Tuning a minibinder against a VOC family protein

The starting design was a 90-residue helical minibinder that lay across a mostly loop-covered patch of a VOC family protein from Alphaproteobacteria. All structures and binding outcomes here were predicted from modeled complexes, not measured.

Target sequence: MPATGLNHLSIPTSNLEKSVAFYREYFQMEPIPTYNFGFRTQYMRCGNQQVHVFELPETETRYQHFAMNVDDFMAVYEKASKAGLLDTTFGNPVNEMPDGSVQMYLRDPGGNLVEVDWPDARTLDQTKIPEWKKLSERHEQVGENLQATLYHTGR

Starting binder: MSIFKEFLEFVLENADKEKDKEYKFVAFQSLYFKFLYNKFGFYIPPSVENSPDYKEMKSFYRKMRDFLENNPDKFEEFVSLVKEKLKEFQ

Backbone model:
Amino acid sequence: MPATGLNHLSIPTSNLEKSVAFYREYFQMEPIPTYNFGFRTQYMRCGNQQVHVFELPETETRYQHFAMNVDDFMAVYEKASKAGLLDTTFGNPVNEMPDGSVQMYLRDPGGNLVEVDWPDARTLDQTKIPEWKKLSERHEQVGENLQATLYHTGR
Amino acid sequence: MSIFKEFLEFVLENADKEKDKEYKFVAFQSLYFKFLYNKFGFYIPPSVENSPDYKEMKSFYRKMRDFLENNPDKFEEFVSLVKEKLKEFQ
Repeated sequence: MPATGLNHLSIPTSNLEKSVAFYREYFQMEPIPTYNFGFRTQYMRCGNQQVHVFELPETETRYQHFAMNVDDFMAVYEKASKAGLLDTTFGNPVNEMPDGSVQMYLRDPGGNLVEVDWPDARTLDQTKIPEWKKLSERHEQVGENLQATLYHTGR
Repeated sequence: MSIFKEFLEFVLENADKEKDKEYKFVAFQSLYFKFLYNKFGFYIPPSVENSPDYKEMKSFYRKMRDFLENNPDKFEEFVSLVKEKLKEFQ
């Protein structure tokens, strides 16, 4: 029986209230009813899916990340840029992919790396994003690299 | 050759860019992970990760992250504390 989709993601934080507030403010994700597992946790709605946030004394999610689609890439970029949250761990925080999509990286209060994807670079005003670079300018894309794509939603 | 010393120098090299960021403790987490990635890529050798130097760096990082979280308006004090720690390597 094949897996038919991703059901949810669970991410750690050292401060549940701050992480919940961050996802509400930056992504308009709302808290939803949450089971009692005997530890501090909050489920949050992300479109028709869920992100689960749970509290640990310390977190270290250096490079582990997840990606979200958003309905306004520029709005998220502008807010994250102003707040100083664009993540440069892998070098440049905003990258155009060979498939013509754009990604940005940011960091949440739990230290999690968060990726935001946009399916078509041509629908954005690149001149408003000074950090915008092509991935191919940092790392050569050849052969199967040029066949890669994300499973973009046409929404 | 101390990784901890290198981290402190890296923090000070970036301090001017960090001082104007609104969400300072979160930005500092990003800076720490960037340092680790620049130095080790995805793999930190166990001999390094278990070393006193690395462990002391990680402990100091956590202390200073918590300082920024609890004192977001005291960035100059944050920088002073980093400079004081760096002097211990001279």

The binder's loop from Lys21 to Tyr23 rested on target Ala83, Gly84 and Leu85. Helix 2 crossed the middle of the site, placing Phe25 and Val26 against target Pro109, Phe33 against target Glu60, Arg62 and Arg107, and Tyr37 against target Tyr63, Thr89 and Phe90. Helix 4 added salt bridges to target Lys18, Glu58 and Glu60. Each step was built on and compared with the parent sequence, meaning the best design up to that point, and all mutations were in the binder.

Step 1, K21L/K34Q, was superior by the score and became the parent sequence. Leu21 kept the lysine's contact with target Gly84 and added Ala83, a reasonable match for a nonpolar side chain. Gln34 in helix 2 hydrogen-bonded to target Thr88 and lay against Thr89, just as lysine had. Nearby, binder Ser30 gained hydrogen bonds to Thr88, while two polar links to target Arg62 disappeared. Neither mutation could be credited alone.

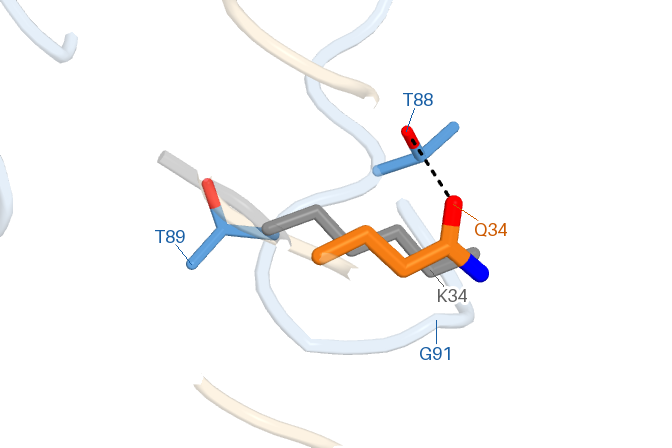
K34Q, with the old side chain in gray, the new one in orange, and target Thr88, Thr89 and Gly91 in blue. Only one of the repeated predictions is pictured each time, with dashes for its possible hydrogen bonds; only those that persist from model to model count as bonds in the text.

Step 2 made F25Y, which was predicted to stabilize the complex and was carried forward. The ring still rested on target Pro109, and its new hydroxyl bonded to that residue's backbone. The likely benefit was a hydrogen bond added without sacrificing packing. Binder Tyr61 also picked up a bond to target Glu60.

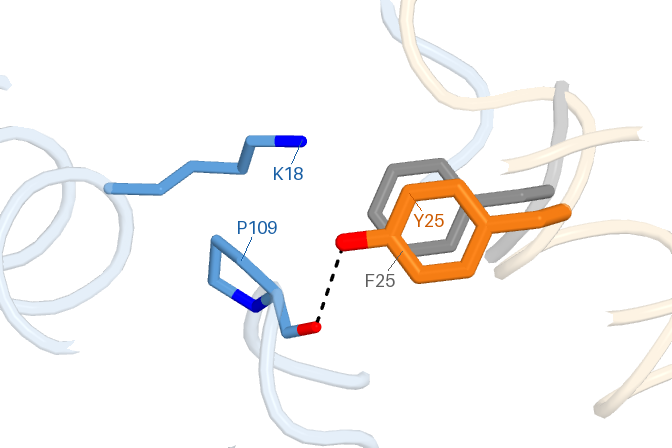
F25Y beside target Lys18 and Pro109.

In step 3, Q29R/S30Q was far inferior by the score. In the parent sequence, Gln29 only grazed the target, whereas Ser30 hydrogen-bonded to target Asp87 and Thr88. The mutant could not be placed reliably, so crowding by the longer side chains was only a guess at the cause.

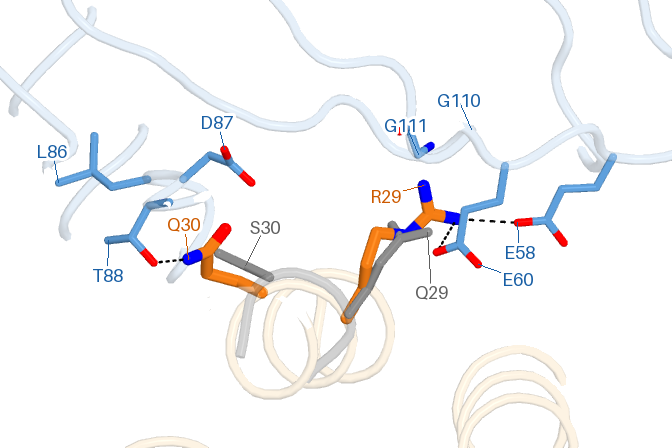
Q29R/S30Q with target residues including Glu60, Asp87 and Thr88.

Step 4, E22D/Y32S/Y61R, left the score essentially unchanged and was not kept. Asp22 preserved both the negative charge and the backbone hydrogen bond to target Ala83, and Ser32 gave up only a marginal contact. In helix 4, Arg61 replaced tyrosine's hydrogen bond to target Glu60 with a salt bridge. These looked like even trades, although opposing effects could have cancelled.

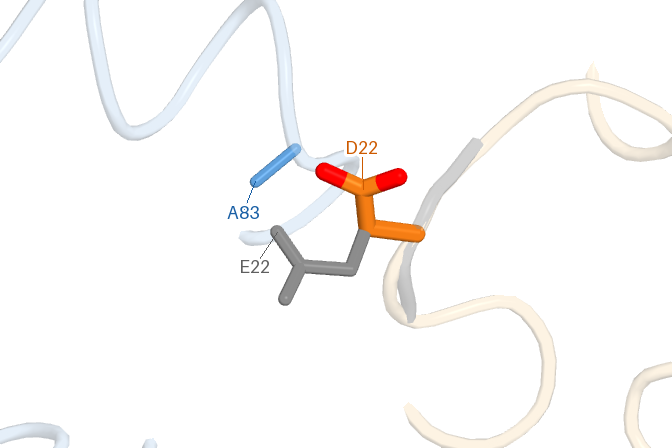
E22D next to target Ala83.

Step 5 combined E22V/Y32H/L36M and was predicted to destabilize the complex greatly. Val22 still touched target Ala83 but lost the backbone hydrogen bond, and binder Tyr61 lost its bond to target Glu60. Positions 32 and 36 had little contact before or after. That made the uncharged, branched valine in the loop a plausible culprit, though it was not tested alone.

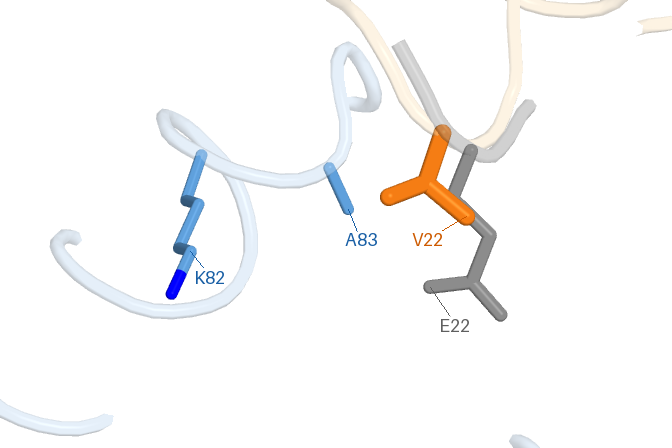
E22V alongside target Lys82 and Ala83.

Y61S, in step 6, was inferior by the score. Binder Tyr61 had both leaned on target Glu60 and hydrogen-bonded to it, while serine made no lasting contact. Serine also carries a hydroxyl, so reach was probably what it lacked, consistent with the long arginine being tolerated in step 4.

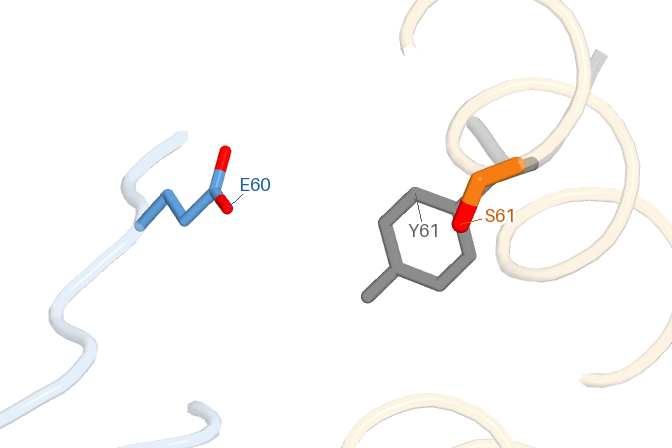
Y61S and target Glu60.

Step 7 introduced Q29Y/F33T/Y37I, with a large predicted destabilization. Tyr29 made new contacts with target Glu60, Thr61, Arg107 and Gly111. However, Thr33 retained only target Arg62 from phenylalanine's broad footprint, and Ile37 held target Thr89 but lost Tyr63 and Phe90. Binder Ser30 also let go of target Thr88. One new ring apparently could not make up for two removed farther along the helix.

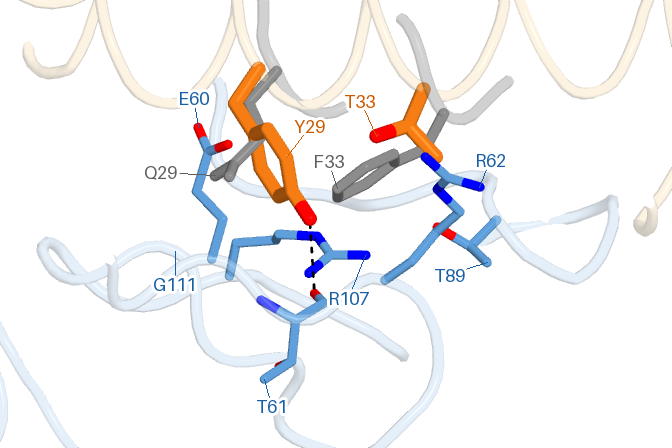
F33T and Q29Y among target Glu60, Thr61, Arg62, Thr89, Arg107 and Gly111.

Step 8 was L21I, which came out inferior by the score. Isoleucine touched target Ala83 and Gly84 just as leucine had, so the local contacts did not explain the result. Branching closer to the backbone may have shifted the loop, and the distant bond from binder Tyr61 to target Glu60 was lost.

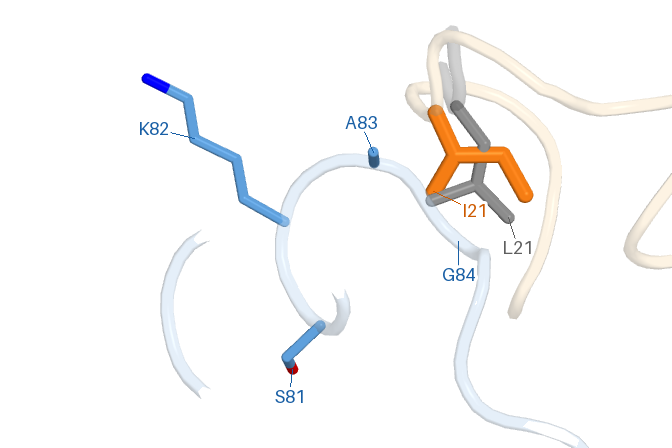
L21I beside the target stretch from Ser81 to Gly84.

For step 9, E22G/Y43A/R62Y, the score was far inferior. Gly22 kept the backbone bond to target Ala83 but no longer packed against it, and Ala43 lost a faint contact with target Tyr63. Binder Tyr62 bonded to target Glu60, while its neighbor Tyr61 stopped doing so. Glycine may have loosened the loop, but the three effects could not be separated.

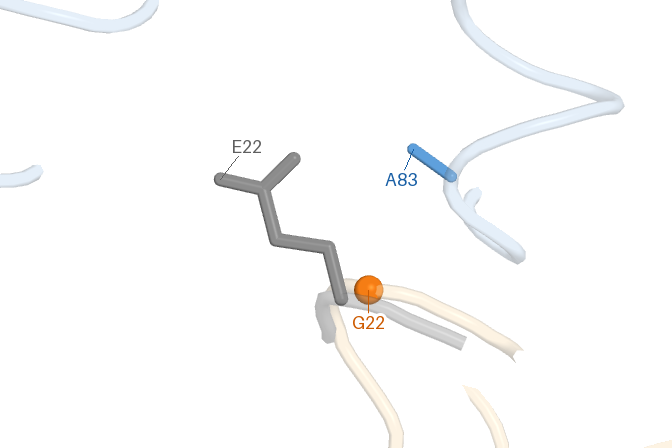
E22G with target Ala83.

Step 10 tested E22R alone, and it was predicted to destabilize the complex severely. Arginine lost both the packing and the backbone bond at target Ala83, and merely brushed target Glu25. A backbone hydrogen bond can thus depend on the side chain attached. With aspartate tolerated earlier, this suggested that the loop sat best with an acidic residue here, even though binder Glu22 showed no salt bridge to the target.

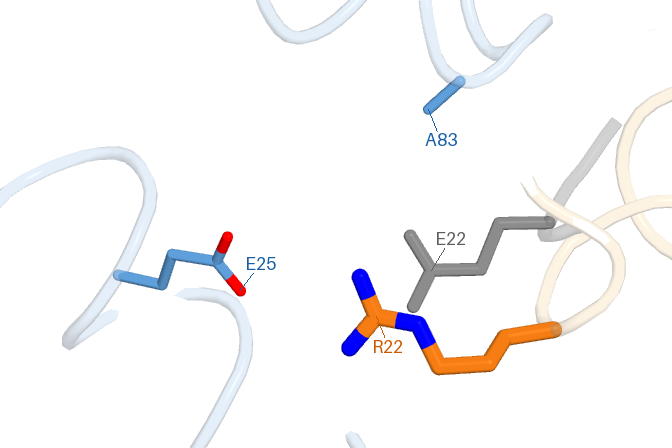
E22R with target Glu25 and Ala83.

Step 11, E22M/Y23H/R62P, was far inferior by the score and yielded no trustworthy binding arrangement. Glu22 and Tyr23 had both made backbone bonds to target Ala83, while binder Arg62 had been peripheral. Disturbing that loop could have been responsible, as could placing a helix-breaking proline in helix 4.

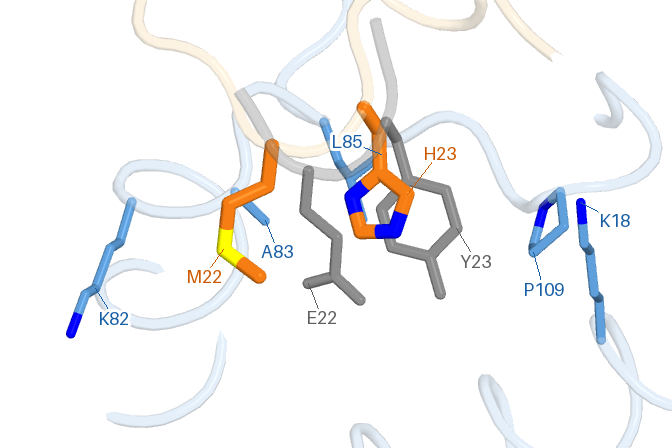
Y23H and E22M with target residues including Ala83, Leu85 and Pro109.

With Y37N in step 12, the complex was predicted to be destabilized. Tyrosine had spanned target Tyr63, Thr89 and Phe90, whereas asparagine hydrogen-bonded to target Arg62 and the Thr89 backbone. Binder Glu22 and Ser30 also lost their bonds to target Ala83 and Thr88, respectively. New polar contacts seemed a poor substitute for a ring on this aromatic patch.

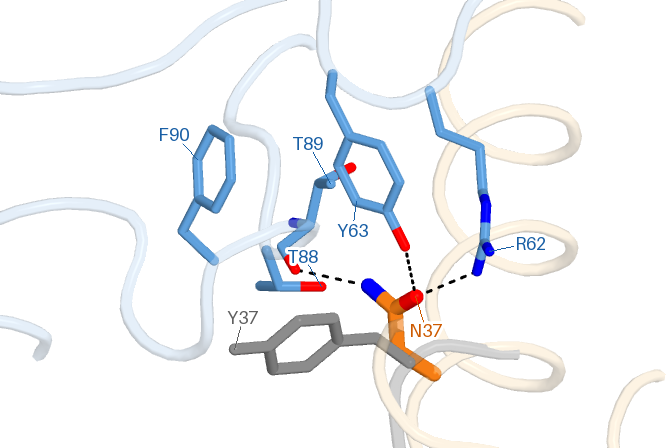
Y37N near target Arg62, Tyr63, Thr88, Thr89 and Phe90.

Step 13 brought Y23F/A27Y/F42L and was inferior by the score. Phe23 kept tyrosine's contacts and added target Lys18, Tyr27 hardly reached target Gly84, and Leu42 held target Tyr63 as phenylalanine had. The contacts offered no clear explanation.

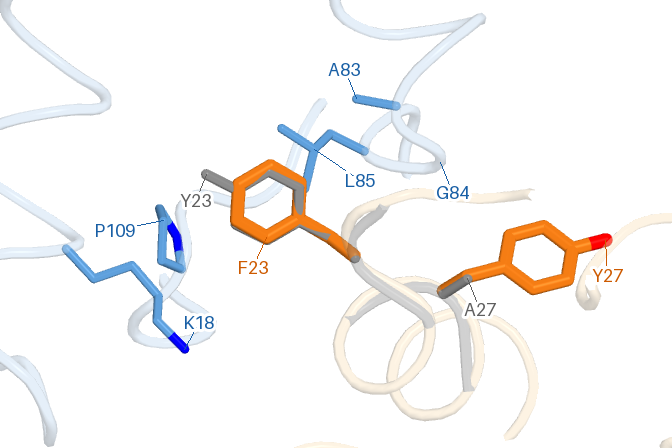
Y23F and A27Y with target Lys18, Ala83, Gly84, Leu85 and Pro109.

In step 14, F33I/F42W was predicted to destabilize the complex strongly. Ile33 gained target Tyr63 but lost Glu60, Thr61 and Arg107. Trp42 added packing on target Phe90 but lost the backbone bond to Tyr63, and binder Ser30 again released target Thr88. Like step 7, this hinted that a branched side chain could not fill in for a flat ring at position 33.

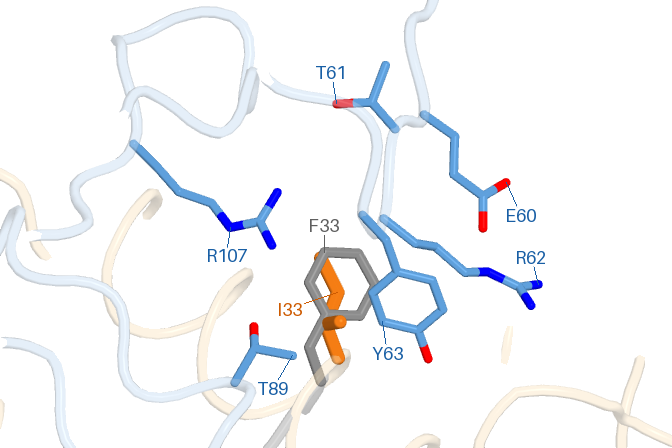
F33I amid target Glu60 through Tyr63, Thr89 and Arg107.

Step 15, E18L/Q29A/F33H, proved superior by the score, and all three mutations entered the parent sequence. His33 kept most of phenylalanine's packing, against target Glu60, Arg62, Thr89 and Arg107, and added a hydrogen bond to Glu60. A polar ring plausibly suited these charged surroundings. Binder Gly41 also gained a backbone bond to target Tyr63. Position 29 remained marginal and Leu18 in helix 1 made no persistent target contact, but both new residues favor helices and may have contributed.

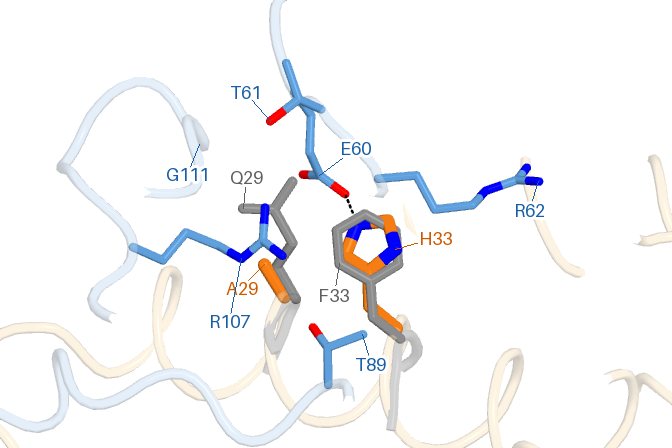
F33H and Q29A with target residues including Glu60, Arg62, Thr89 and Arg107.

Step 16 made Y23L, which was far inferior by the score. Leucine retained the backbone bond to target Ala83 and the contact with Leu85, but lost tyrosine's packing on Ala83 and Pro109. The breadth of the ring seemed necessary to bridge these residues, which hydrophobicity alone did not achieve.

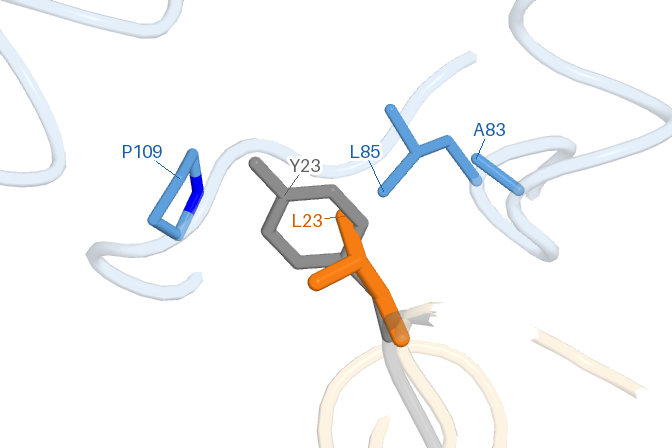
Y23L facing target Ala83, Leu85 and Pro109.

H33R/Q34Y/Y37R, in step 17, was predicted to destabilize the complex sharply. Arg33 formed a salt bridge with target Glu60 but also sat near the positive target Arg107. Tyr34 lost glutamine's hydrogen bond to target Thr88, and Arg37 exchanged aromatic packing for a bond to the target Thr89 backbone. Repulsion and lost packing probably outweighed the new polar contacts.

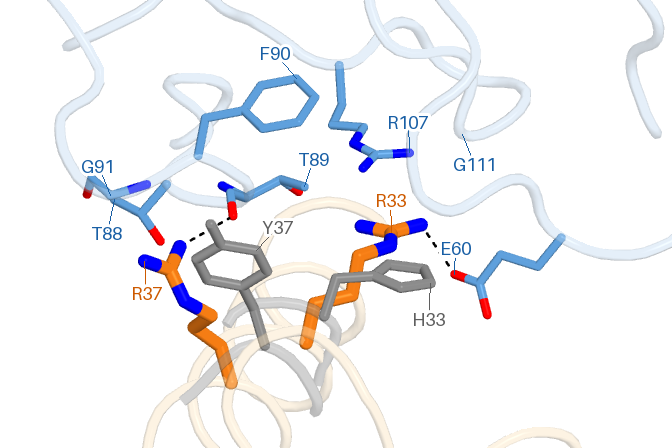
H33R and Y37R with target residues including Glu60, Thr89, Phe90 and Arg107.

Step 18, H33W, was inferior by the score. Tryptophan kept the hydrogen bond to target Glu60 and gained contact with Thr61, but lost Arg107. The bond alone was evidently not enough, and the smaller ring may have fitted better between the target's charged side chains.

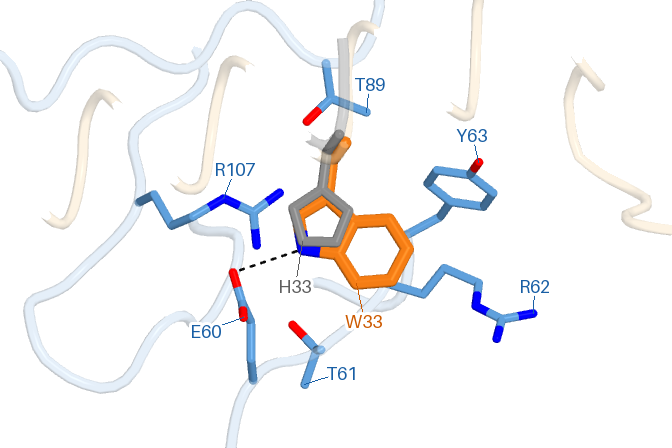
H33W beside target Glu60 through Tyr63, Thr89 and Arg107.

The best design overall came from step 15 and carried E18L/K21L/F25Y/Q29A/F33H/K34Q. It was far superior to the start by the score, and its interface was predicted with confidence.

Final binder: MSIFKEFLEFVLENADKLKDLEYKYVAFASLYHQFLYNKFGFYIPPSVENSPDYKEMKSFYRKMRDFLENNPDKFEEFVSLVKEKLKEFQ

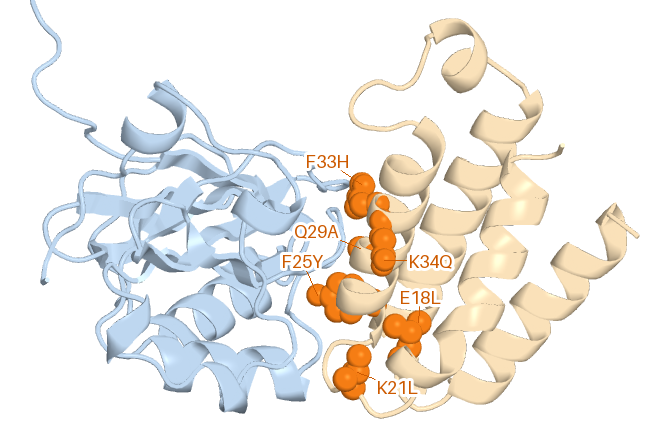
The whole final complex, with the target in pale blue, the binder in pale orange and side chains that differ from the start as orange spheres.

For this target, the predictions favored an interface carried by binder loop 21 to 23 and helix 2. Against target Ala83 and its neighbors, they preferred leucine at 21, an acidic residue at 22 and tyrosine at 23. Along the helix, they favored tyrosine at 25 to bond with the target Pro109 backbone, a compact ring such as histidine at 33 between target Glu60 and Arg107, and tyrosine at 37 over target Tyr63 and Phe90. Binder Ser30 and Gln34 supplied polar partners for target Thr88, and position 61 appeared to need a long hydrogen-bond donor to reach target Glu60. The evidence at 30 and 34 came only from combined mutations.

The predictions argued against removing the acid at 22, replacing the rings at 23, 33 or 37 with nonaromatic side chains, enlarging 33 to tryptophan, or shortening 61. New hydrogen bonds tended to accompany improvement when the existing packing survived, and did not rescue designs that gave it up.